The target is the bacterial protein archease.

Target sequence: MKKFEVIEHTADIGIKAYGKDLAELFINAAYGMASLITDLEKVNPKDSEDISLEAENKEELLVSWLNEIIYLSASQRMLFSKFEVSEIDEKHLKAKIFGEELDITRHKIETEFKAATYHRLKISNSTLPEGVLQAEIIFDI

Starting minibinder sequence: SSKRAIVKRLERQAPKHLFRLARKHGVPEALAERAVAEFRAELKRLAAEIPDEKELSSQANALLVDILLDFRDRYIDQ

In silico complex, binder last:
């Protein structure tokens, strides 16, 4: 199953993420966002951060999830390459993300995101393949 | 549910990140309190000025990132 694909339709940059369930969708969305920021093969998942979030619905939870990663990256000066979800429903998330402190001699930043946005955001079922969840996420640069 | 929910969520996120950052680097928590107050004041202003909830969300999230980076620049990465 394809984890994500890049949206190149307009001046906006984004991803379309896929998952067999809500946990996999969130993991693949985070992985897709991180892949646009830097080469993840160069990011050692040796350090971790815990994430615990709640929101009013699954779309708000997804945006909050991606923005939390952006906040942690900015505040801790870290890049993340591995994402684990331990608990999720439509309003609650517990996760652990893995990466390392930014090292300008090893890491090349391709894109810096200021926010994941609600623009056109909807978690829906894919028709191909059937039964797979999908979401489009547009980023503010 | 929309604009008010966005504001409420971000008012919770800002102290979480700023106090953690201050504690990790030995910065006085009073400076984190000041940064949180600045964020909340600016967030209130943005919510009053921006009618569209999606635009508010984008600008408010970007504001938090900017405040976190500025906090590091002032008190940590000197």
């Amino acid at each position: 199953m394809k984890k994500f694909e890049v949206i190149e339709h307009t001046a906006d940059i984004g991803i379309k993420a896929y998952g067999k369930d809500l946990a996999e969708l969130f993991i693949n969305a985070a992985y897709g966002m991180a892949s646009l920021i830097t080469d993840l093969e160069k990011v050692n998942p040796k350090d971790s951060e815990d994430i615990s979030l709640e929101a009013e619905n699954k779309e708000e939870l997804l945006v909050s999830w991606l923005n939390e990663i952006i906040y942690l990256s900015a505040s801790q000066r870290m890049l993340f390459s591995k994402f684990e979800v331990s608990e999720i429903d439509e309003k609650h998330l517990k996760a652990k993300i893995f990466g390392e402190e930014l090292d300008i001699t090893r890491h090349k930043i391709e894109t810096e995101f200021k926010a994941a946005t609600y623009h056109r955001l909807k978690i829906s079922n894919s028709t191909l393949p059937e039964g797979v969840l999908q979401a489009e996420i547009i980023f503010d640069i | 549910s929309s604009k008010r929910a966005i504001v409420k969520r971000l008012e919770r996120q800002a102290p979480k990140h700023l106090f953690r950052l201050a504690r990790k680097h030995g910065v006085p928590e009073a400076l984190a309190e000041r940064a949180v107050a600045e964020f909340r004041a600016e967030l209130k202003r943005l919510a009053a000025e921006i009618p569209d909830e999606k635009e508010l969300s984008s600008q408010a999230n970007a504001l938090l990132v900017d405040i976190l980076l500025d906090f590091r620049d002032r008190y940590i990465d000197q």

All structures and binding effects here are computed predictions that only experiments could confirm.

Would R12A, A62E and L68Y together strengthen how the binder grips the target? No, the predicted grip is far weaker, and no reliable complex emerges. In the starting binder, R12 on helix 1 only grazes target E54, while on helix 3, A62 rests against target K114 and L68 against target Y71 and S75. Larger side chains may crowd those helix 3 sites, but the effects cannot be separated. The start remains the parent sequence, which changes only when a design improves on it.

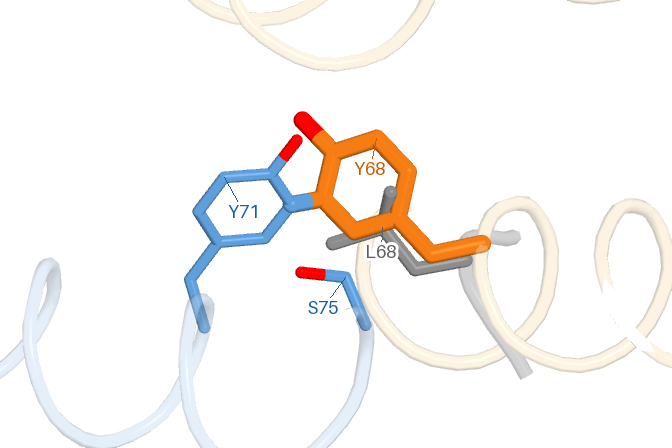
L68Y beside target Y71 and S75, with the old side chain gray, the new one orange and target residues blue. These views use one predicted model apiece and draw its polar contacts as dashes; the text follows the consensus of the predictions, so the two can differ.

Does L68N alone weaken the interaction? Yes, it is predicted to weaken greatly, leaving the binder's placement uncertain. Asparagine is close to leucine in size but polar, which suggests that the surface at target Y71 and S75 needs a nonpolar partner here.

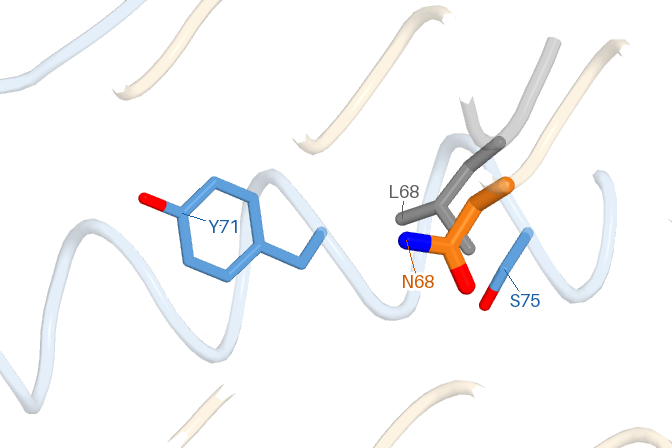
L68N beside target Y71 and S75.

What would you predict for complex formation with L21F and R72L? It is predicted to be strongly disfavored. On helix 1, F21 meets target S75 as leucine does. On helix 3, L72 lies against target A74 and R77, but cannot make arginine's hydrogen bond to the target's S75 backbone. Binder K24 also loses its hydrogen bond to target Q76. These losses may outweigh any relief from removing a positive charge near target R77.

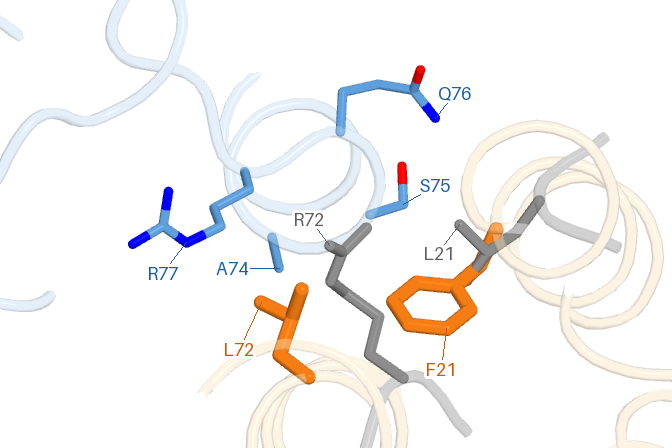
R72L and L21F near target A74, S75, Q76 and R77.

Would H17Y, on helix 1, tighten or loosen the grip? It is expected to loosen it. Histidine hydrogen-bonds to target E68 and nestles against target Y71 and L72. Tyrosine does all this and also presses on E68, so the contacts do not explain the decline.

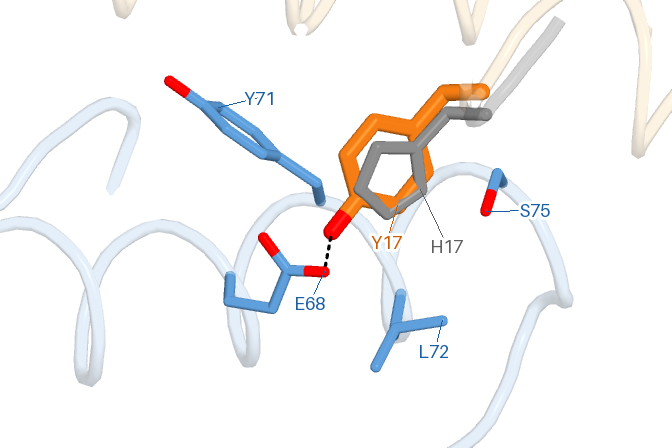
H17Y among target E68, Y71, L72 and S75.

Would K16A with L64A strengthen the binder's hold? No, the modelled hold is much weaker, with no dependable binding position. Alanine can neither form K16's salt bridge to target E68 nor offer L64's broad nonpolar surface to target Y71. Either loss could be responsible.

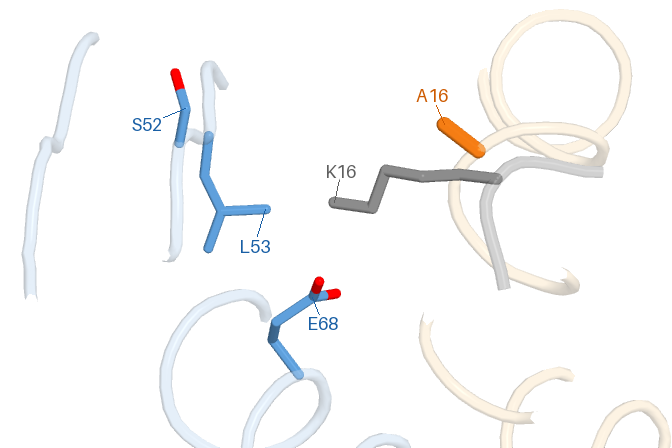
K16A, overlaid on the parent's pose, near target S52, L53 and E68.

Do H17V, A62W and L64Y weaken the interaction? Yes, severely in the prediction, which finds no convincing arrangement. Valine cannot supply H17's hydrogen bond to target E68, and the new aromatic rings may be too bulky where A62 meets target K114 and L64 meets target Y71.

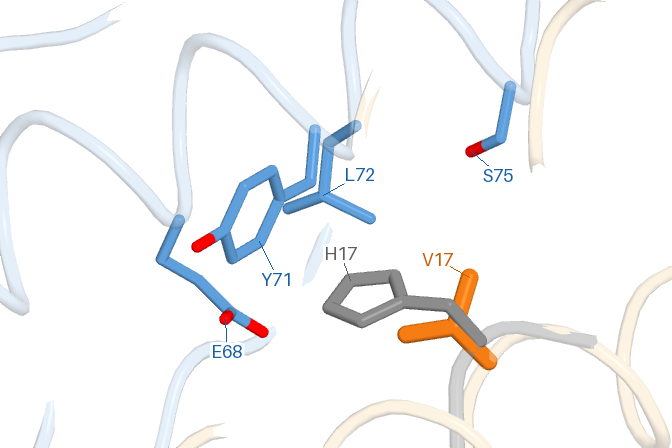
H17V, overlaid on the parent's pose, with target E68, Y71, L72 and S75.

How would L10R, H17M and L21R affect complex formation? It is predicted to be heavily disfavored, and the binder has no clear placement. In the parent sequence, L10 brushes target Y71 and L21 rests on target S75. Arginines put charges at both nonpolar positions, while methionine lacks the polar ring that H17 offers target E68. Any of these could unsettle helix 1.

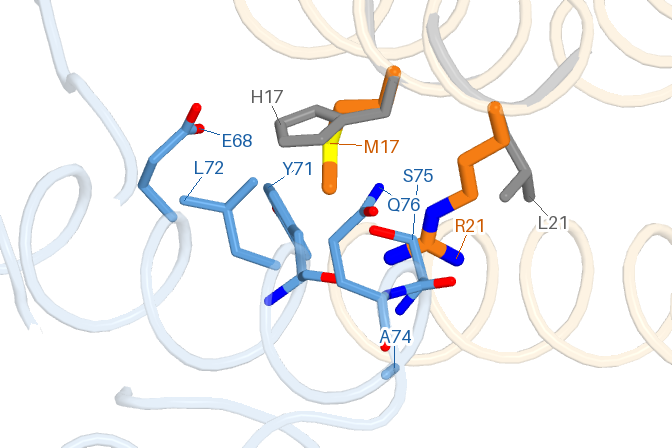
H17M and L21R, overlaid on the parent's pose, near target E68, Y71, L72 and S75.

Would V65M and L69M, both on helix 3, tighten or loosen the grip? The computed grip loosens. M65 keeps valine's contact with target Y71 and also reaches target I70, A74 and K114, while M69, like leucine, touches target A74. However, binder S58 loses its hydrogen bond to target D140, and binder L68 and R72 no longer fit closely against target S75. The longer side chains may gain contact at their neighbors' expense.

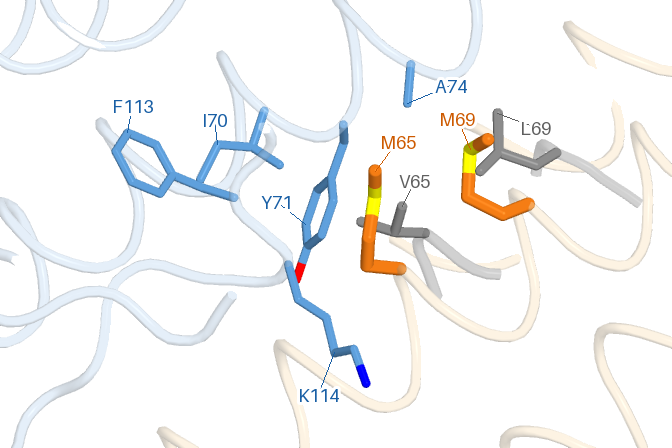
V65M and L69M beside target I70, Y71, A74 and K114.

Would R12M, K24T and K54L strengthen binding? No, predicted binding weakens. On helix 3, L54 preserves lysine's contact with target Y118, and on helix 1, M12 gives up only a glancing touch with target E54. The clearest loss is K24's hydrogen bond to target Q76, which threonine is probably too short to reach, though this design does not isolate it.

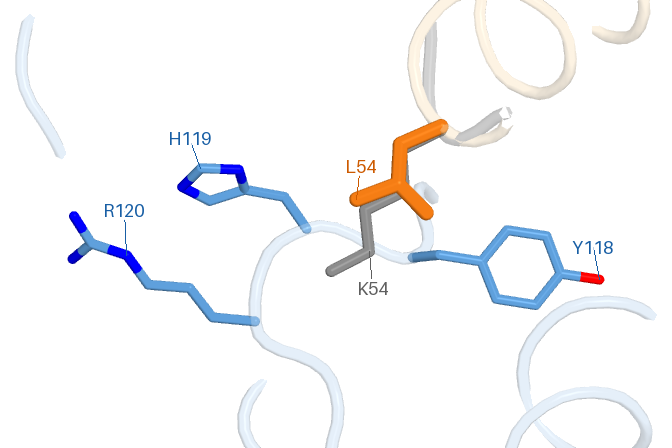
K54L near target Y118, H119 and R120.

Do S58T and V65L weaken the interaction? No, it is predicted to tighten. On helix 3, T58 trades serine's hydrogen bond to target D140 for close contact with target T117 and D140, and L65 extends from target Y71 to I70 and K114. Fuller packing plausibly offsets the loss of binder K16's salt bridge to target E68, although neither replacement can take sole credit. Both enter the parent sequence.

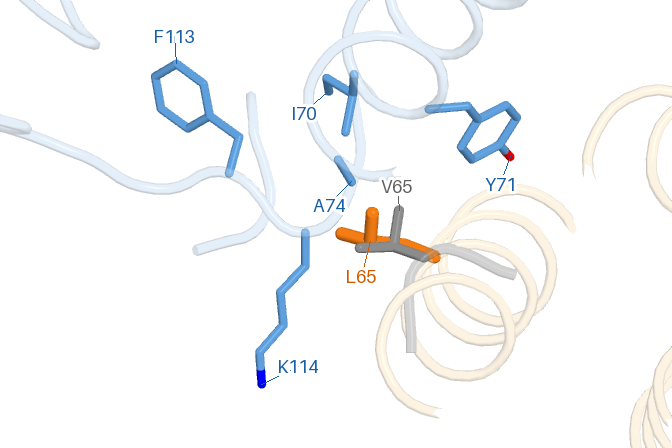
V65L beside target I70, Y71, A74 and K114.

What do you expect I6P, R9I and L69V to do to complex formation? It is predicted to be disfavored. Isoleucine cannot reproduce R9's salt bridge to target E60 or its hydrogen bond to target S64, and the shorter V69 scarcely reaches target A74. Proline loses I6's faint contacts with target E60 and Y118 and may also distort helix 1.

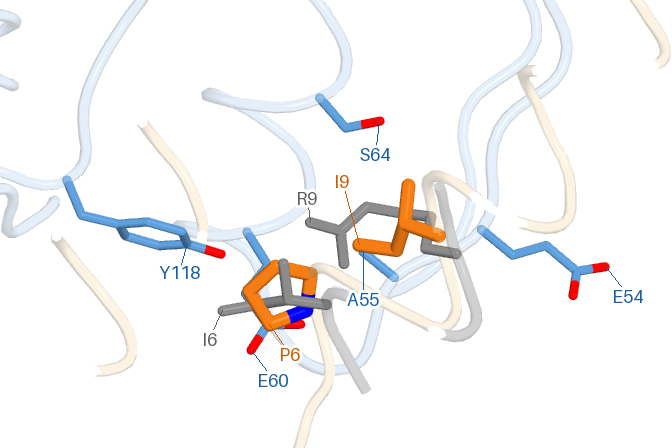
R9I and I6P near target E54, E60, S64 and Y118.

Would R72P tighten or loosen the grip? It is expected to loosen it greatly. Arginine lies against target S75 and R77 and hydrogen-bonds to the S75 backbone, whereas proline makes no lasting contact. Binder D77 also loses a salt bridge to target R77. Lacking a backbone amide hydrogen, proline may additionally disrupt helix 3.

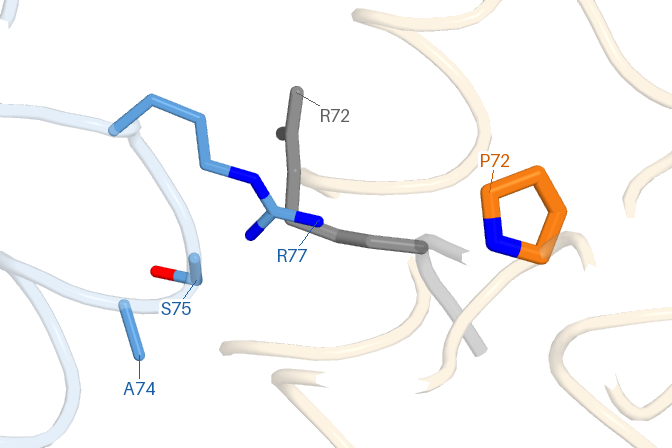
R72P near target A74, S75 and R77.

Would N61S, on helix 3, strengthen how the binder holds the target? Yes, it strengthens predicted binding. Asparagine presses against target N67 and Y71 and hydrogen-bonds to Y71. With serine, the backbone hydrogen bond to Y71 remains and a new one forms to N67. A smaller polar side chain seems to suit this space, and S61 joins the parent sequence.

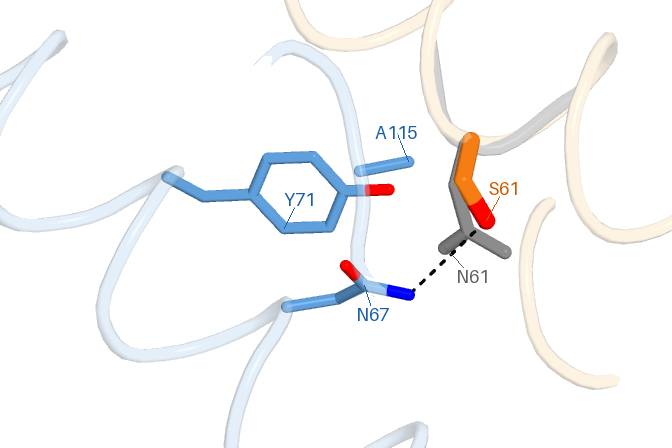
N61S among target N67, Y71 and A115.

Do R9Y, H17Y and T58S weaken the interaction? Yes, the computed interaction is far weaker. Y9 loses arginine's bonds to target E60 and S64, S58 touches target T117 but no longer D140, and binder S61 loses its hydrogen bond to target N67. Y17 retains histidine's partners, but it is unfavorable alone and may contribute here too.

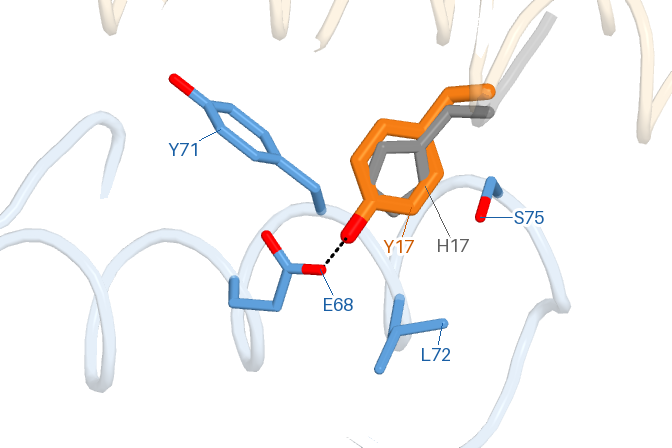
H17Y beside target E68, Y71, L72 and S75.

What happens to complex formation with R9K? It is predicted to be disfavored. Lysine keeps the positive charge and the hydrogen bond to target S64, yet the salt bridge to target E60 disappears. Arginine's broad, branched tip is probably better at engaging both partners at once.

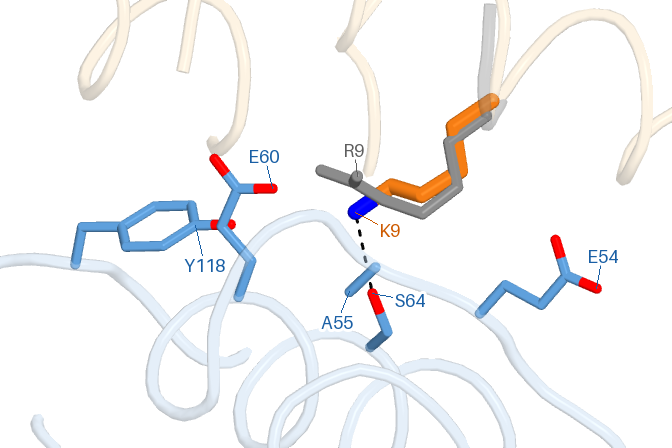
R9K near target E54, E60, S64 and Y118.

Would S61Y tighten or loosen the grip? The modelled grip loosens sharply. Tyrosine spreads across target V63, N67 and Y71 but forfeits serine's hydrogen bond to N67. On helix 1, binder R9 and Q13 lose their hydrogen bonds to target S64 and E68, respectively, suggesting that the ring wedges the surfaces apart.

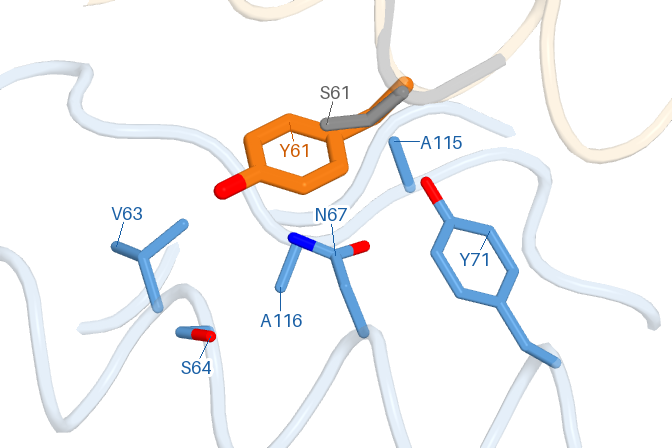
S61Y among target V63, S64, N67 and Y71.

Would S57D, L65V and I67T, all on helix 3, strengthen the binder's hold? Yes, the predicted hold strengthens. D57 adds a hydrogen bond to target Y118, which serine only rests against. The restored V65 keeps leucine's contacts with target I70, Y71 and K114, and position 67 has no consistent target contact before or after. Binder K16 regains its salt bridge to target E68, while binder R9 loses its bonds to target E60 and S64, so those appear dispensable here. Aspartate accepting a bond from the tyrosine is a plausible cause, but it is not isolated. All three replacements pass into the parent sequence.

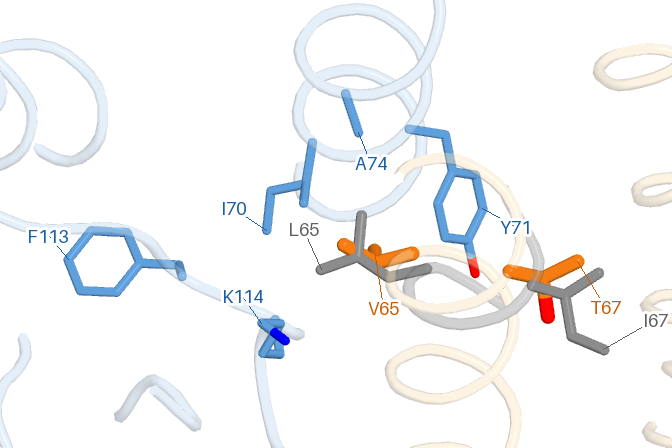
L65V and I67T with target I70, Y71, A74 and K114.

Do K54W and V65W weaken the interaction? Yes, it is predicted to weaken drastically, with no trustworthy bound structure. In the parent sequence, K54 lies along target Y118 and V65 fits among target I70, Y71 and K114. Tryptophan may overfill the latter site, though position 54 could share the blame.

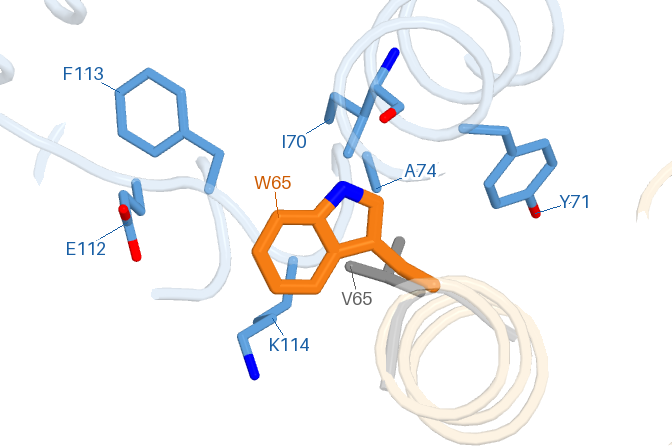
V65W, overlaid on the parent's pose, near target I70, Y71, A74 and K114.

How would L21F alone affect complex formation? It is predicted to be disfavored. Both side chains contact target S75, but with phenylalanine, binder R72 loses its hydrogen bond to the S75 backbone and binder S61 loses its bond to target N67. The ring may shift the binder enough to outweigh new contacts, such as a hydrogen bond from binder H17 to target S75.

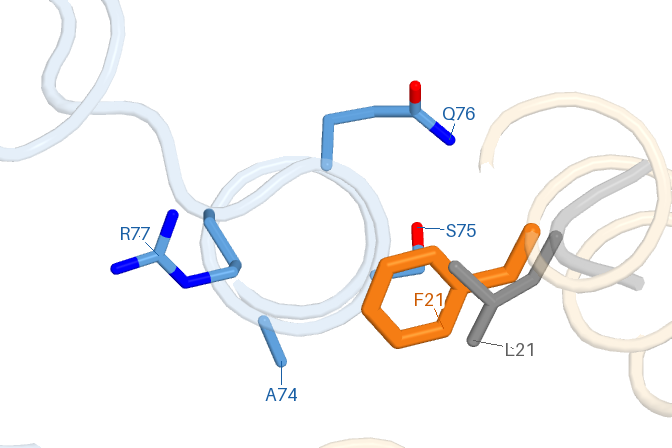
L21F beside target A74, S75, Q76 and R77.

The best design carries S57D, S58T, N61S and I67T, with position 65 back at valine, and is predicted to bind far better than the start.

Final sequence: SSKRAIVKRLERQAPKHLFRLARKHGVPEALAERAVAEFRAELKRLAAEIPDEKELDTQASALLVDTLLDFRDRYIDQ

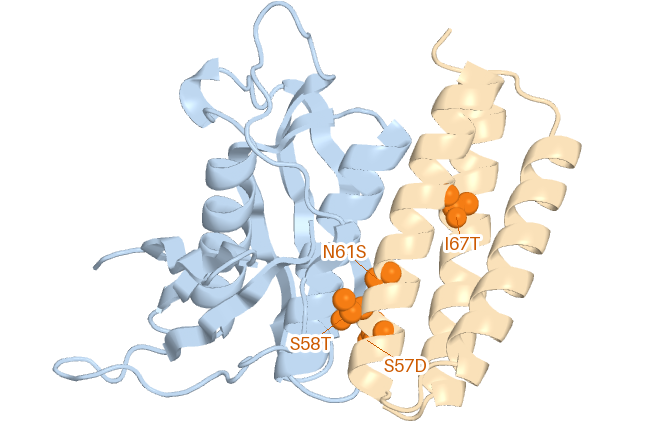
The whole final complex, with the target pale blue, the binder pale orange and side chains that differ from the start as orange spheres.

What, then, does archease want from a binder? The predictions favor moderately sized nonpolar side chains around target Y71 and its neighbors I70, A74 and S75, supplied by binder L21, L64, V65, L68 and L69, with a small A62 against target K114. Leucine also appears acceptable at position 65. Earlier on helix 3, they favor compact polar residues: S61 bonding to target N67 and Y71 and, on evidence from combined replacements, T58 against target T117 and D57 bonding to target Y118.

Around that center, the favored binder pairs K16 and H17 with target E68, R20 with target E49, K24 with target Q76, D66 with target K114, and R72 with the backbone of target S75. Arginine fares better than lysine at position 9, although its bonds are absent from the final complex. The predictions argue against larger aromatic rings at binder positions 17, 21 and 61, a polar asparagine at 68 and proline within the helices. Touching more of this target is not enough, particularly when the added bulk costs hydrogen bonds elsewhere.